# Design review: a nanobody against RimI

The target is ribosomal protein S18 acetylase RimI from Hyphomicrobiales.

Target sequence: MNADIRPARASDIGALVALENAVFETDRMSRNAFRRMIVSKSASILIAERDGALAGHCVLLLRAGSNKARLYSLAVAPNSGGGLGRALLTAAENAATAKRRKAMRLEVREDNLRAIDLYERNGYRPIGRKPAYYADGADALRYEKPLGVGAPGDSGPPGNGAGTSSP

Starting nanobody, numbered sequentially along the chain: EVQLVESGGGLVQPGGSLRLSCAASGYTFDINLMGWYRQAPGKGREFVAAIRDSGSAGYADSVKGRFTISRDNSKNTVYLQMNSLRAEDTAVYYCAARDLFDPDYEYWGQGTQVTVSS

Predicted structure:
């Protein structure tokens, strides 16, 4: 769990694309998408480095005028060790809270049981289903967690992280 | 505001082909997924195909192998090549785009009619 979590820079784009391609078969973020988001005031890309290598990333969307944030993508390298998914998730939640967002929302494939477990253990609750959400026509489960209000729910044990691009 | 304009619909015989186009204009930074839905008379709107700015595409089972979606990012335009058309493909075809910051599709075109009839 000795990961350094920091904002992504333009120099990270090659590694971000490589990790995206290694983790996801569909709904991958493109090089151009990463480039646009790194310079956007409405997005934040956080990366986790472990042993000098990019081991994970997340993409946080922060639409102006909304009181909600959206975890757009969370990716963790295979066999990167425990706790990295939770660390990225916590960092994203802290960033959203610092931008005065009241809740975090996300979408996840219903068959991604590992990611669902991560979110539920960290205080996310199901709020619905979105049919044909992914490019292959698969449905998404939708989750939400309140942010920044008496957050006593930080006591859950860490688990191995899992990533799913959330286009 | 994003606007979507479809074109390319028409009347075609069974087994024929059509190519639909959807041009997006306005503030297109917020669009990462574009696609096609269709609505036959008396039926609900159904998913046909979608494509990301990366070129990653997906299709409904009913059109796999017959329809191909493609995207020209320099023109913010999506195409649907429809081959081997059948009577059941008759519908109004709607272009749709997903807002990057809101998971629901927020932008829809006005639709273009495709009629497959002998």
């Amino acid at each position: 769990m000795n990961a350094d979590i920091r904002p992504a820079r333009a120099s990270d784009i090659g590694a971000l694309v490589a990790l995206e391609n290694a983790v996801f078969e569909t709904d991958r973020m493109s090089r151009n998408a990463f480039r646009r988001m790194i310079v956007s005031k409405s997005a934040s890309i956080l990366i986790a480095e472990r042993d000098g290598a990019l081991a994970g990333h997340c993409v946080l969307l922060l639409r102006a005028g909304s009181n909600k944030a959206r975890l757009y993508s969370l990716a963790v390298a295979p066999n990167s060790g425990g706790g990295l998914g939770r660390a990225l998730l916590t960092a994203a939640e802290n960033a959203a809270t610092a931008k005065r967002r009241k809740a975090m929302r996300l979408e996840v494939r219903e068959d991604n049981l590992r990611a669902i477990d991560l979110y539920e253990r960290n205080g996310y609750r199901p709020i619905g289903r979105k049919p044909a959400y992914y490019a292959d026509g698969a449905d998404a489960l939708r989750y939400e967690k309140p942010l920044g209000v008496g957050a006593p729910g930080d006591s859950g044990p860490p688990g191995n992280g899992a990533g799913t691009s959330s286009p | 505001e994003v606007q979507l304009v479809e074109s390319g619909g028409g009347l075609v015989q069974p087994g024929g082909s059509l190519r639909l186009s959807c041009a997006a204009s306005g503030y297109t930074f917020d669009i990462n997924l574009m696609g096609w839905y269709r609505q036959a008379p008396g039926k609900g709107r159904e998913f046909v195909a979608a494509i990301r700015d990366s070129g990653s595409a997906g299709y409904a089972d009913s059109v796999k192998g017959r329809f191909t979606i493609s995207r020209d990012n320099s023109k913010n335009t999506v195409y649907l090549q429809m081959n081997s058309l059948r009577a059941e493909d008759t519908a109004v075809y709607y272009c749709a785009a997903r807002d990057l910051f809101d998971p629901d599709y927020e932008y829809w075109g006005q639709g273009t009619q495709v009629t497959v009839s002998s």

All structures and binding outcomes here are computed predictions, not assay results.

## 1. R52F, F101R

R52F in CDR2 and F101R in CDR3 are predicted to render the binder far less potent than the starting design, which remains the reference. There, R52 forms a salt bridge with target D27, and F101 rests against target S42, L61 and R63. The variant cannot be placed reliably; losing the bridge or bringing positive charge near R63 could be responsible.

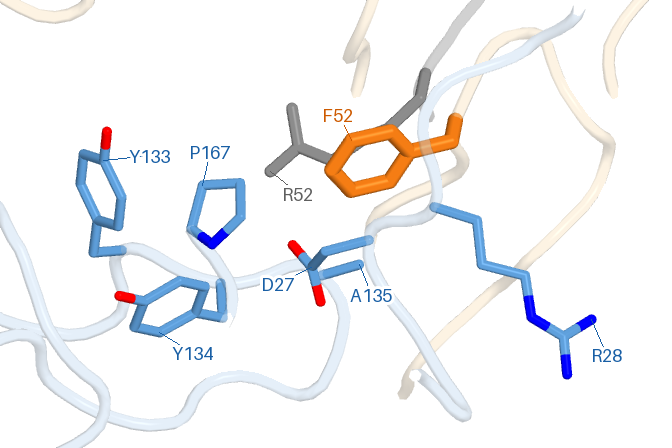
R52F near target D27 and A135, with the old side chain gray, the new one orange and target residues blue. Only one of the repeated predictions is pictured each time, with dashes for its possible hydrogen bonds; the discussion ignores those that don't recur across predictions.

## 2. L100A, F101L, Y107I

Modelled with the target, the CDR3 variant L100A, F101L, Y107I appears to bind more weakly. In the reference, L100 lies against target M37, L61 and Y72, while Y107 makes no lasting contact. The new pose is uncertain, but shrinking residues 100 and 101 plausibly sacrifices hydrophobic packing.

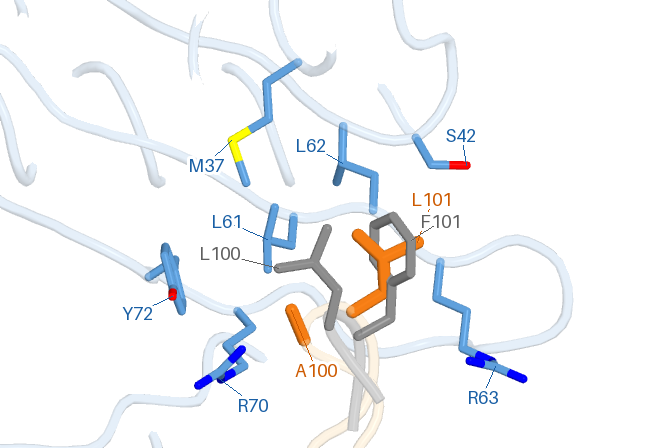
L100A and F101L with target M37, L61, R63 and Y72.

## 3. N32D, L33I

Modelling suggests that N32D and L33I in CDR1 bring a large gain in affinity, making this variant the reference. D32 keeps asparagine's hydrogen bond to target Y72 and adds packing against it. Where L33 grazes target Y133, I33 meets target A135, and binder D53 gains a hydrogen bond to target S30. The fit seems closer, though neither mutation can be credited alone.

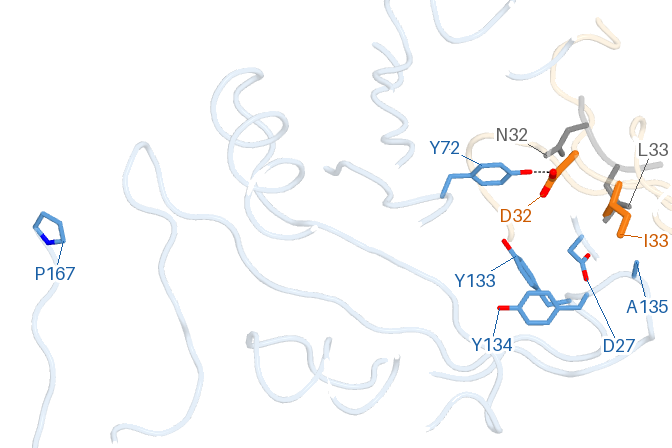
N32D and L33I with target Y72, Y133 and A135.

## 4. R52K, S54D, F101L

With R52K and S54D in CDR2 and F101L in CDR3, predicted binding is judged far worse than the reference. K52 lacks arginine's salt bridge to target D27 and hydrogen bond to target Y72. D54 loses serine's hydrogen bond to the target R28 backbone. L101 keeps phenylalanine's partners, so suspicion falls mainly on CDR2.

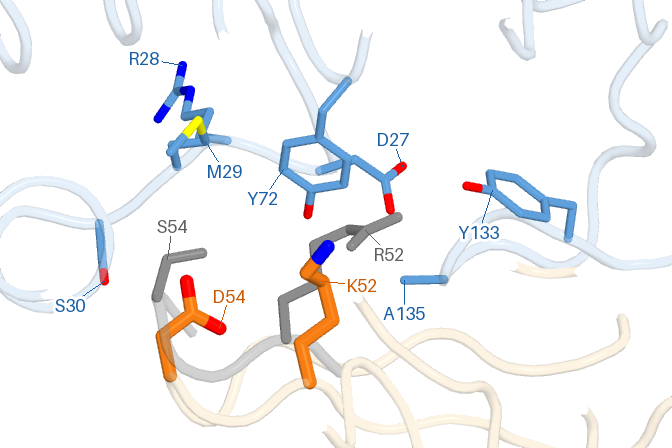
R52K and S54D with target D27, R28, S30 and Y72.

## 5. F29Y, R98Y, E106Q

The expected effect of F29Y in CDR1 with R98Y and E106Q in CDR3 is much weaker binding. Y29 largely loses contact with target R36. Y98 still meets target Y133 but lacks arginine's hydrogen bond to its backbone, and Q106 gives up a salt bridge to target K130. A new bridge from binder D102 to target R142 apparently cannot compensate.

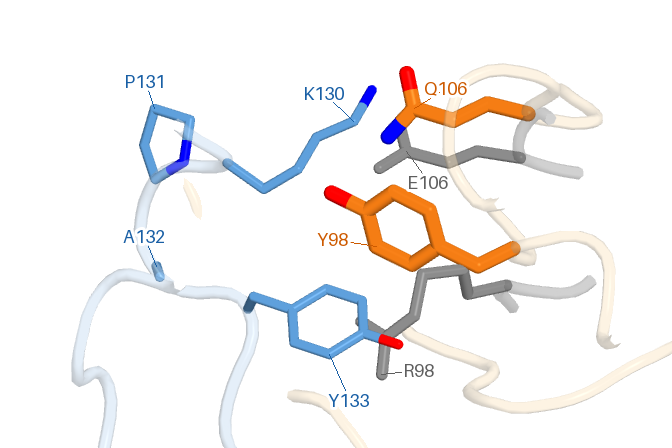
R98Y and E106Q with target K130, A132 and Y133.

## 6. D32T, G58L, D99E

In short, the prediction for D32T, G58L and D99E, one mutation in each CDR, is far worse. In the reference, D32 bonds to target Y72, G58 skirts target A135 and D136, and D99 grazes target R63. No dependable pose emerges, so disruption at Y72 or crowding by leucine remains conjecture.

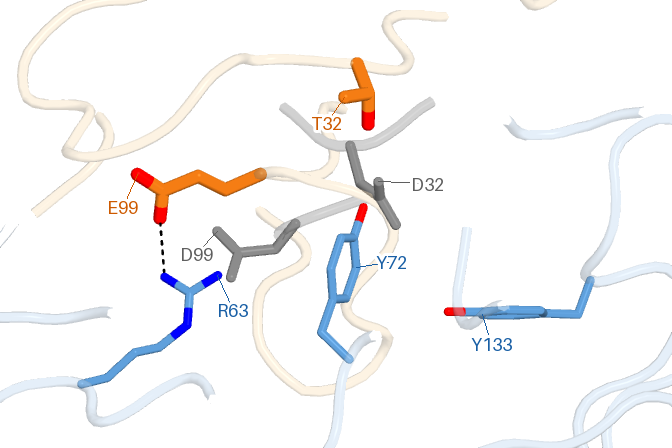
D32T and D99E with target R63, Y72 and Y133.

## 7. S56H, Y59S, D104Y

S56H and Y59S in CDR2, with D104Y in CDR3, are predicted to make the binder less potent. H56 loses serine's hydrogen bond to the target R28 backbone, while position 59 stays peripheral. Y104 exchanges a salt bridge with target R142 for broader packing and hydrogen bonds to target E107 and R142. The lost polar contacts may outweigh these additions.

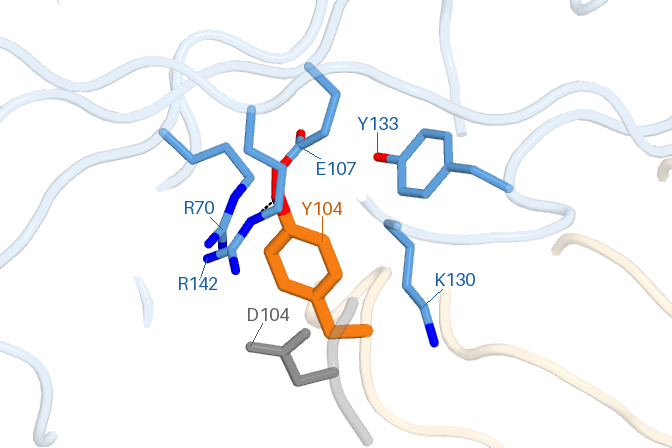
D104Y with target R70, E107, K130 and R142.

## 8. D32R, G58E

The variant with D32R in CDR1 and G58E in CDR2 appears a far weaker binder when modelled. Its placement is unresolved. Arginine may be too long to preserve aspartate's contact with target Y72, and E58 may be repelled by target D136.

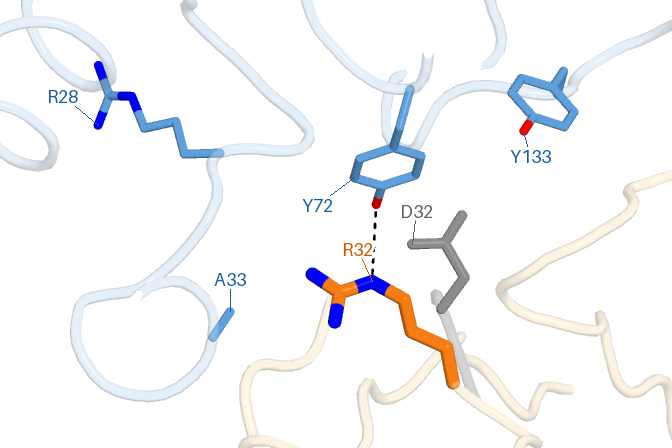
D32R with target R28, Y72 and Y133.

## 9. A50G, R52K, S56E

Modelling suggests that the binder gains affinity with A50G, R52K and S56E in CDR2, and this becomes the reference. G50 eases off target A135, and K52 again lacks arginine's polar bonds. E56 hydrogen-bonds to the backbone of target D27 as well as R28, despite D27's like charge. Binder D30 gains a salt bridge to target R36. R52K, shared with variant 4, is thus tolerable in this combination.

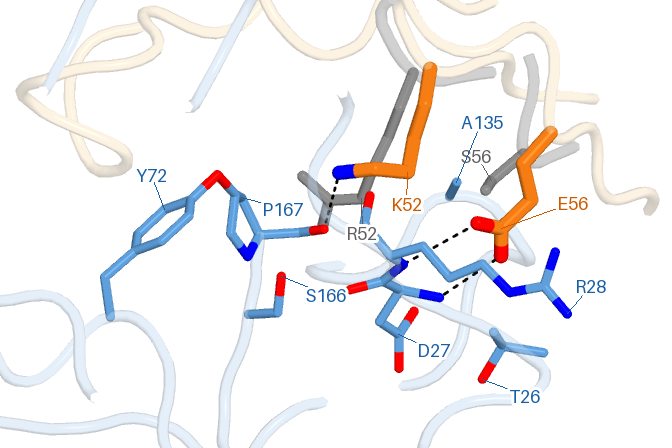
R52K and S56E with target T26, D27, R28 and Y72.

## 10. K52Y, D53H, E56Y

Against the reference, computed binding for the CDR2 variant K52Y, D53H, E56Y is judged far worse. Y52 adds hydrogen bonds to target D27 and the A135 backbone. However, H53 loses the bond to target S30, and Y56 those to the target backbone at D27 and R28. Rings probably cannot reproduce the carboxylates' bonding geometry here.

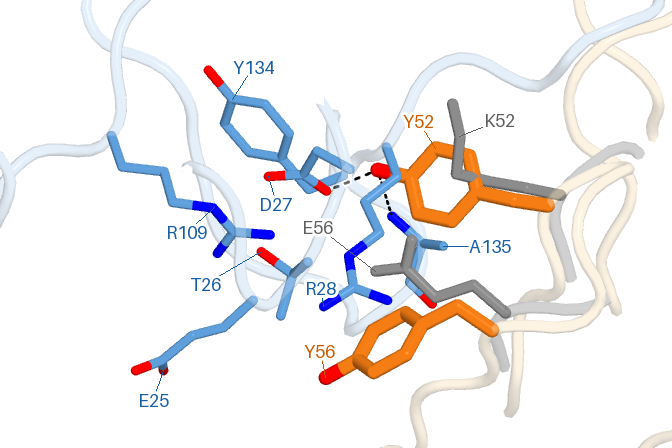
K52Y and E56Y with target T26, D27, R28 and A135.

## 11. K52W, R98K

K52W in CDR2 with R98K in CDR3 is expected to weaken binding greatly. In the reference, K52 lies against target D27, and R98 bonds to the backbone of target A132 and Y133. The variant has no trustworthy pose, but tryptophan may be too bulky, and lysine lacks arginine's broad hydrogen-bonding group.

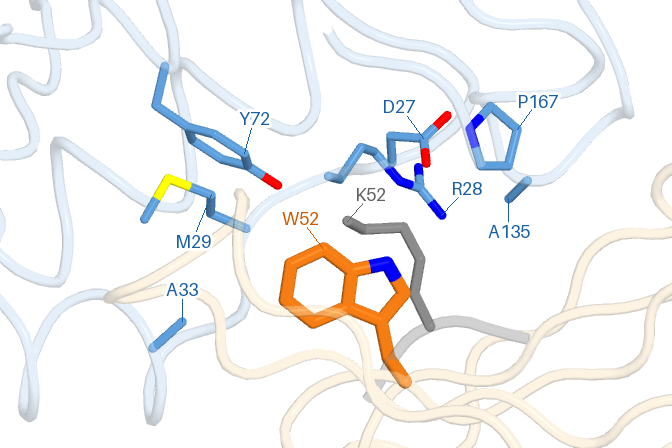
K52W with target D27, Y72 and A135.

## 12. F29Q, L100Y, F101W

In a word, the prediction for F29Q in CDR1 with L100Y and F101W in CDR3 is better, and the variant becomes the reference. Where F29 only brushes target R36, Q29 bonds to it through its backbone. Y100 keeps target A33 and M37, adding Y72 packing and a backbone bond to target R70. W101 keeps target S42 and A43 but trades R36, M37 and S40 for L61. Larger rings may fill this partly hydrophobic surface better.

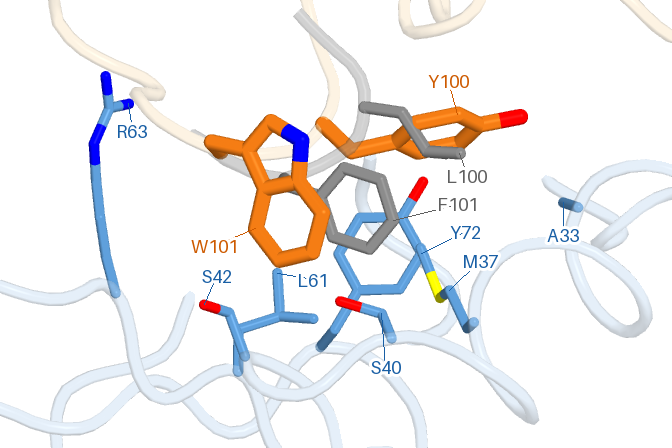
L100Y and F101W with target A33, M37, S42, L61 and Y72.

## 13. I33D, E56N

I33D in CDR1 and E56N in CDR2 render the binder far less potent in the model. D33 puts charge where isoleucine loosely borders target Y133 to A135, possibly at a desolvation cost. N56 still meets target T26 but loses the bond to the D27 backbone. Binder Q29 and D30 also lose their bonds to target R36.

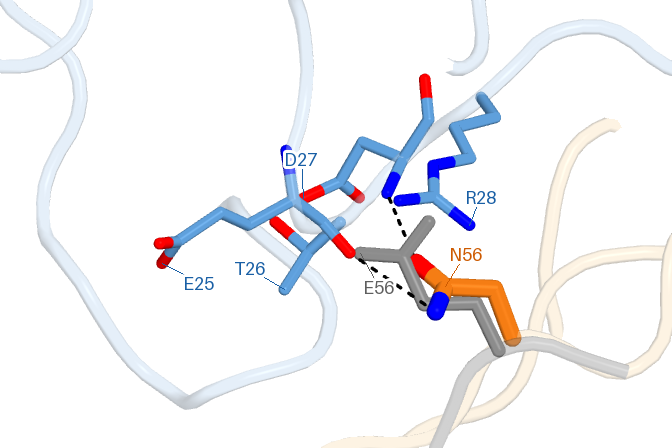
E56N with target T26, D27 and R28.

## 14. D30N, Y100P, D104E

Modelled in complex, the variant with D30N in CDR1 and Y100P and D104E in CDR3 seems a weaker binder. N30 loses the salt bridge to target R36, and E104 that to target R142, suggesting that length matters alongside charge at 104. P100 retains target R70 and Y72 but trades A33 and M37 for L61.

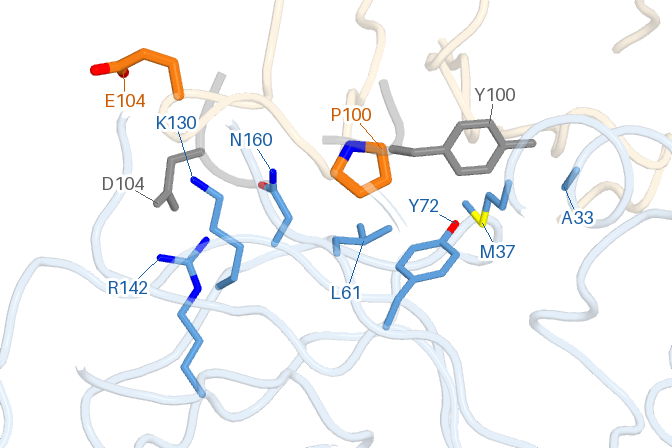
Y100P and D104E with target A33, M37, Y72 and R142.

## 15. K52R, Y100L

Modelling suggests a loss of affinity with the reversions K52R in CDR2 and Y100L in CDR3. R52 recovers its salt bridge to target D27 and hydrogen bond to Y72. Meanwhile, L100 lacks tyrosine's contact with target A33, and binder D30 loses its bridge to target R36; these losses may count for more.

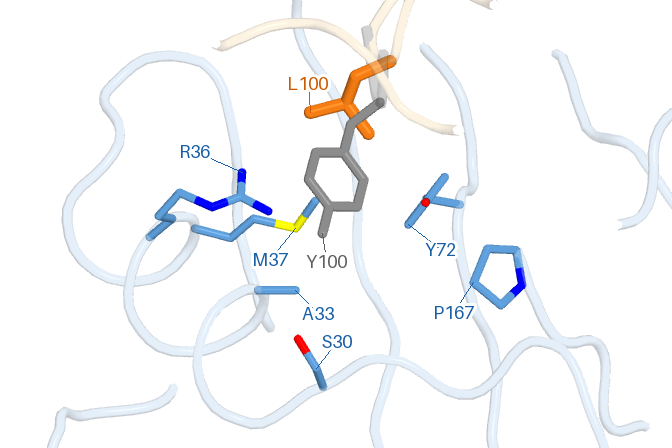
Y100L with target A33, R36, M37 and Y72.

## 16. D30K, I51T, D102L

With D30K, I51T and D102L, one in each CDR, predicted binding is judged worse, so the reference stands. K30 replaces a salt bridge to target R36 with a like charge that makes no lasting contact, the likeliest cost. Position 51 remains marginal beside target A135, while L102 settles more closely against target R63 than aspartate does.

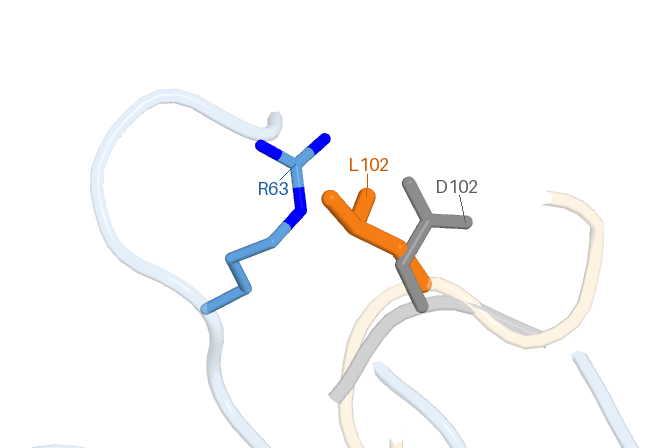
D102L with target R63.

## The resulting design

Variant 12 is the best overall and is predicted to bind far better than the start. It carries F29Q, N32D, L33I, A50G, R52K, S56E, L100Y and F101W, and its interface is modelled with confidence.

Final sequence: EVQLVESGGGLVQPGGSLRLSCAASGYTQDIDIMGWYRQAPGKGREFVAGIKDSGEAGYADSVKGRFTISRDNSKNTVYLQMNSLRAEDTAVYYCAARDYWDPDYEYWGQGTQVTVSS

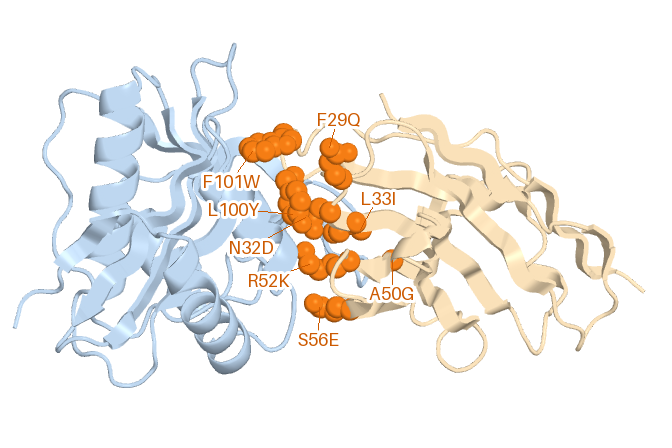
The final complex, with the target pale blue, the binder pale orange and side chains that differ from the start as orange spheres.

## What the predictions favor

The predictions favor acidic binder residues facing the target's basic ones: D30 at R36, D104 at R142 and E106 at K130. They also favor carboxylates as hydrogen-bond acceptors, with binder D32, D53 and E56 meeting target Y72, S30 and the D27 backbone, respectively.

In CDR3, large aromatics at 100 and 101 suit the target surface around A33, M37, L61 and Y72, and arginine at 98 holds the target Y133 backbone. Binder framework residues Y37 and F47, with G50, engage target A132 to G137. Isoleucine at 33 and lysine at 52 complete the preferred combination.

Because mutations come in groups, individual cautions remain inferences. The predictions argue against aromatics at binder 52, 53 and 56, threonine or arginine at 32, aspartate at 33, larger residues at 58, small ones at 100, and replacing R98 or the salt-bridging acids.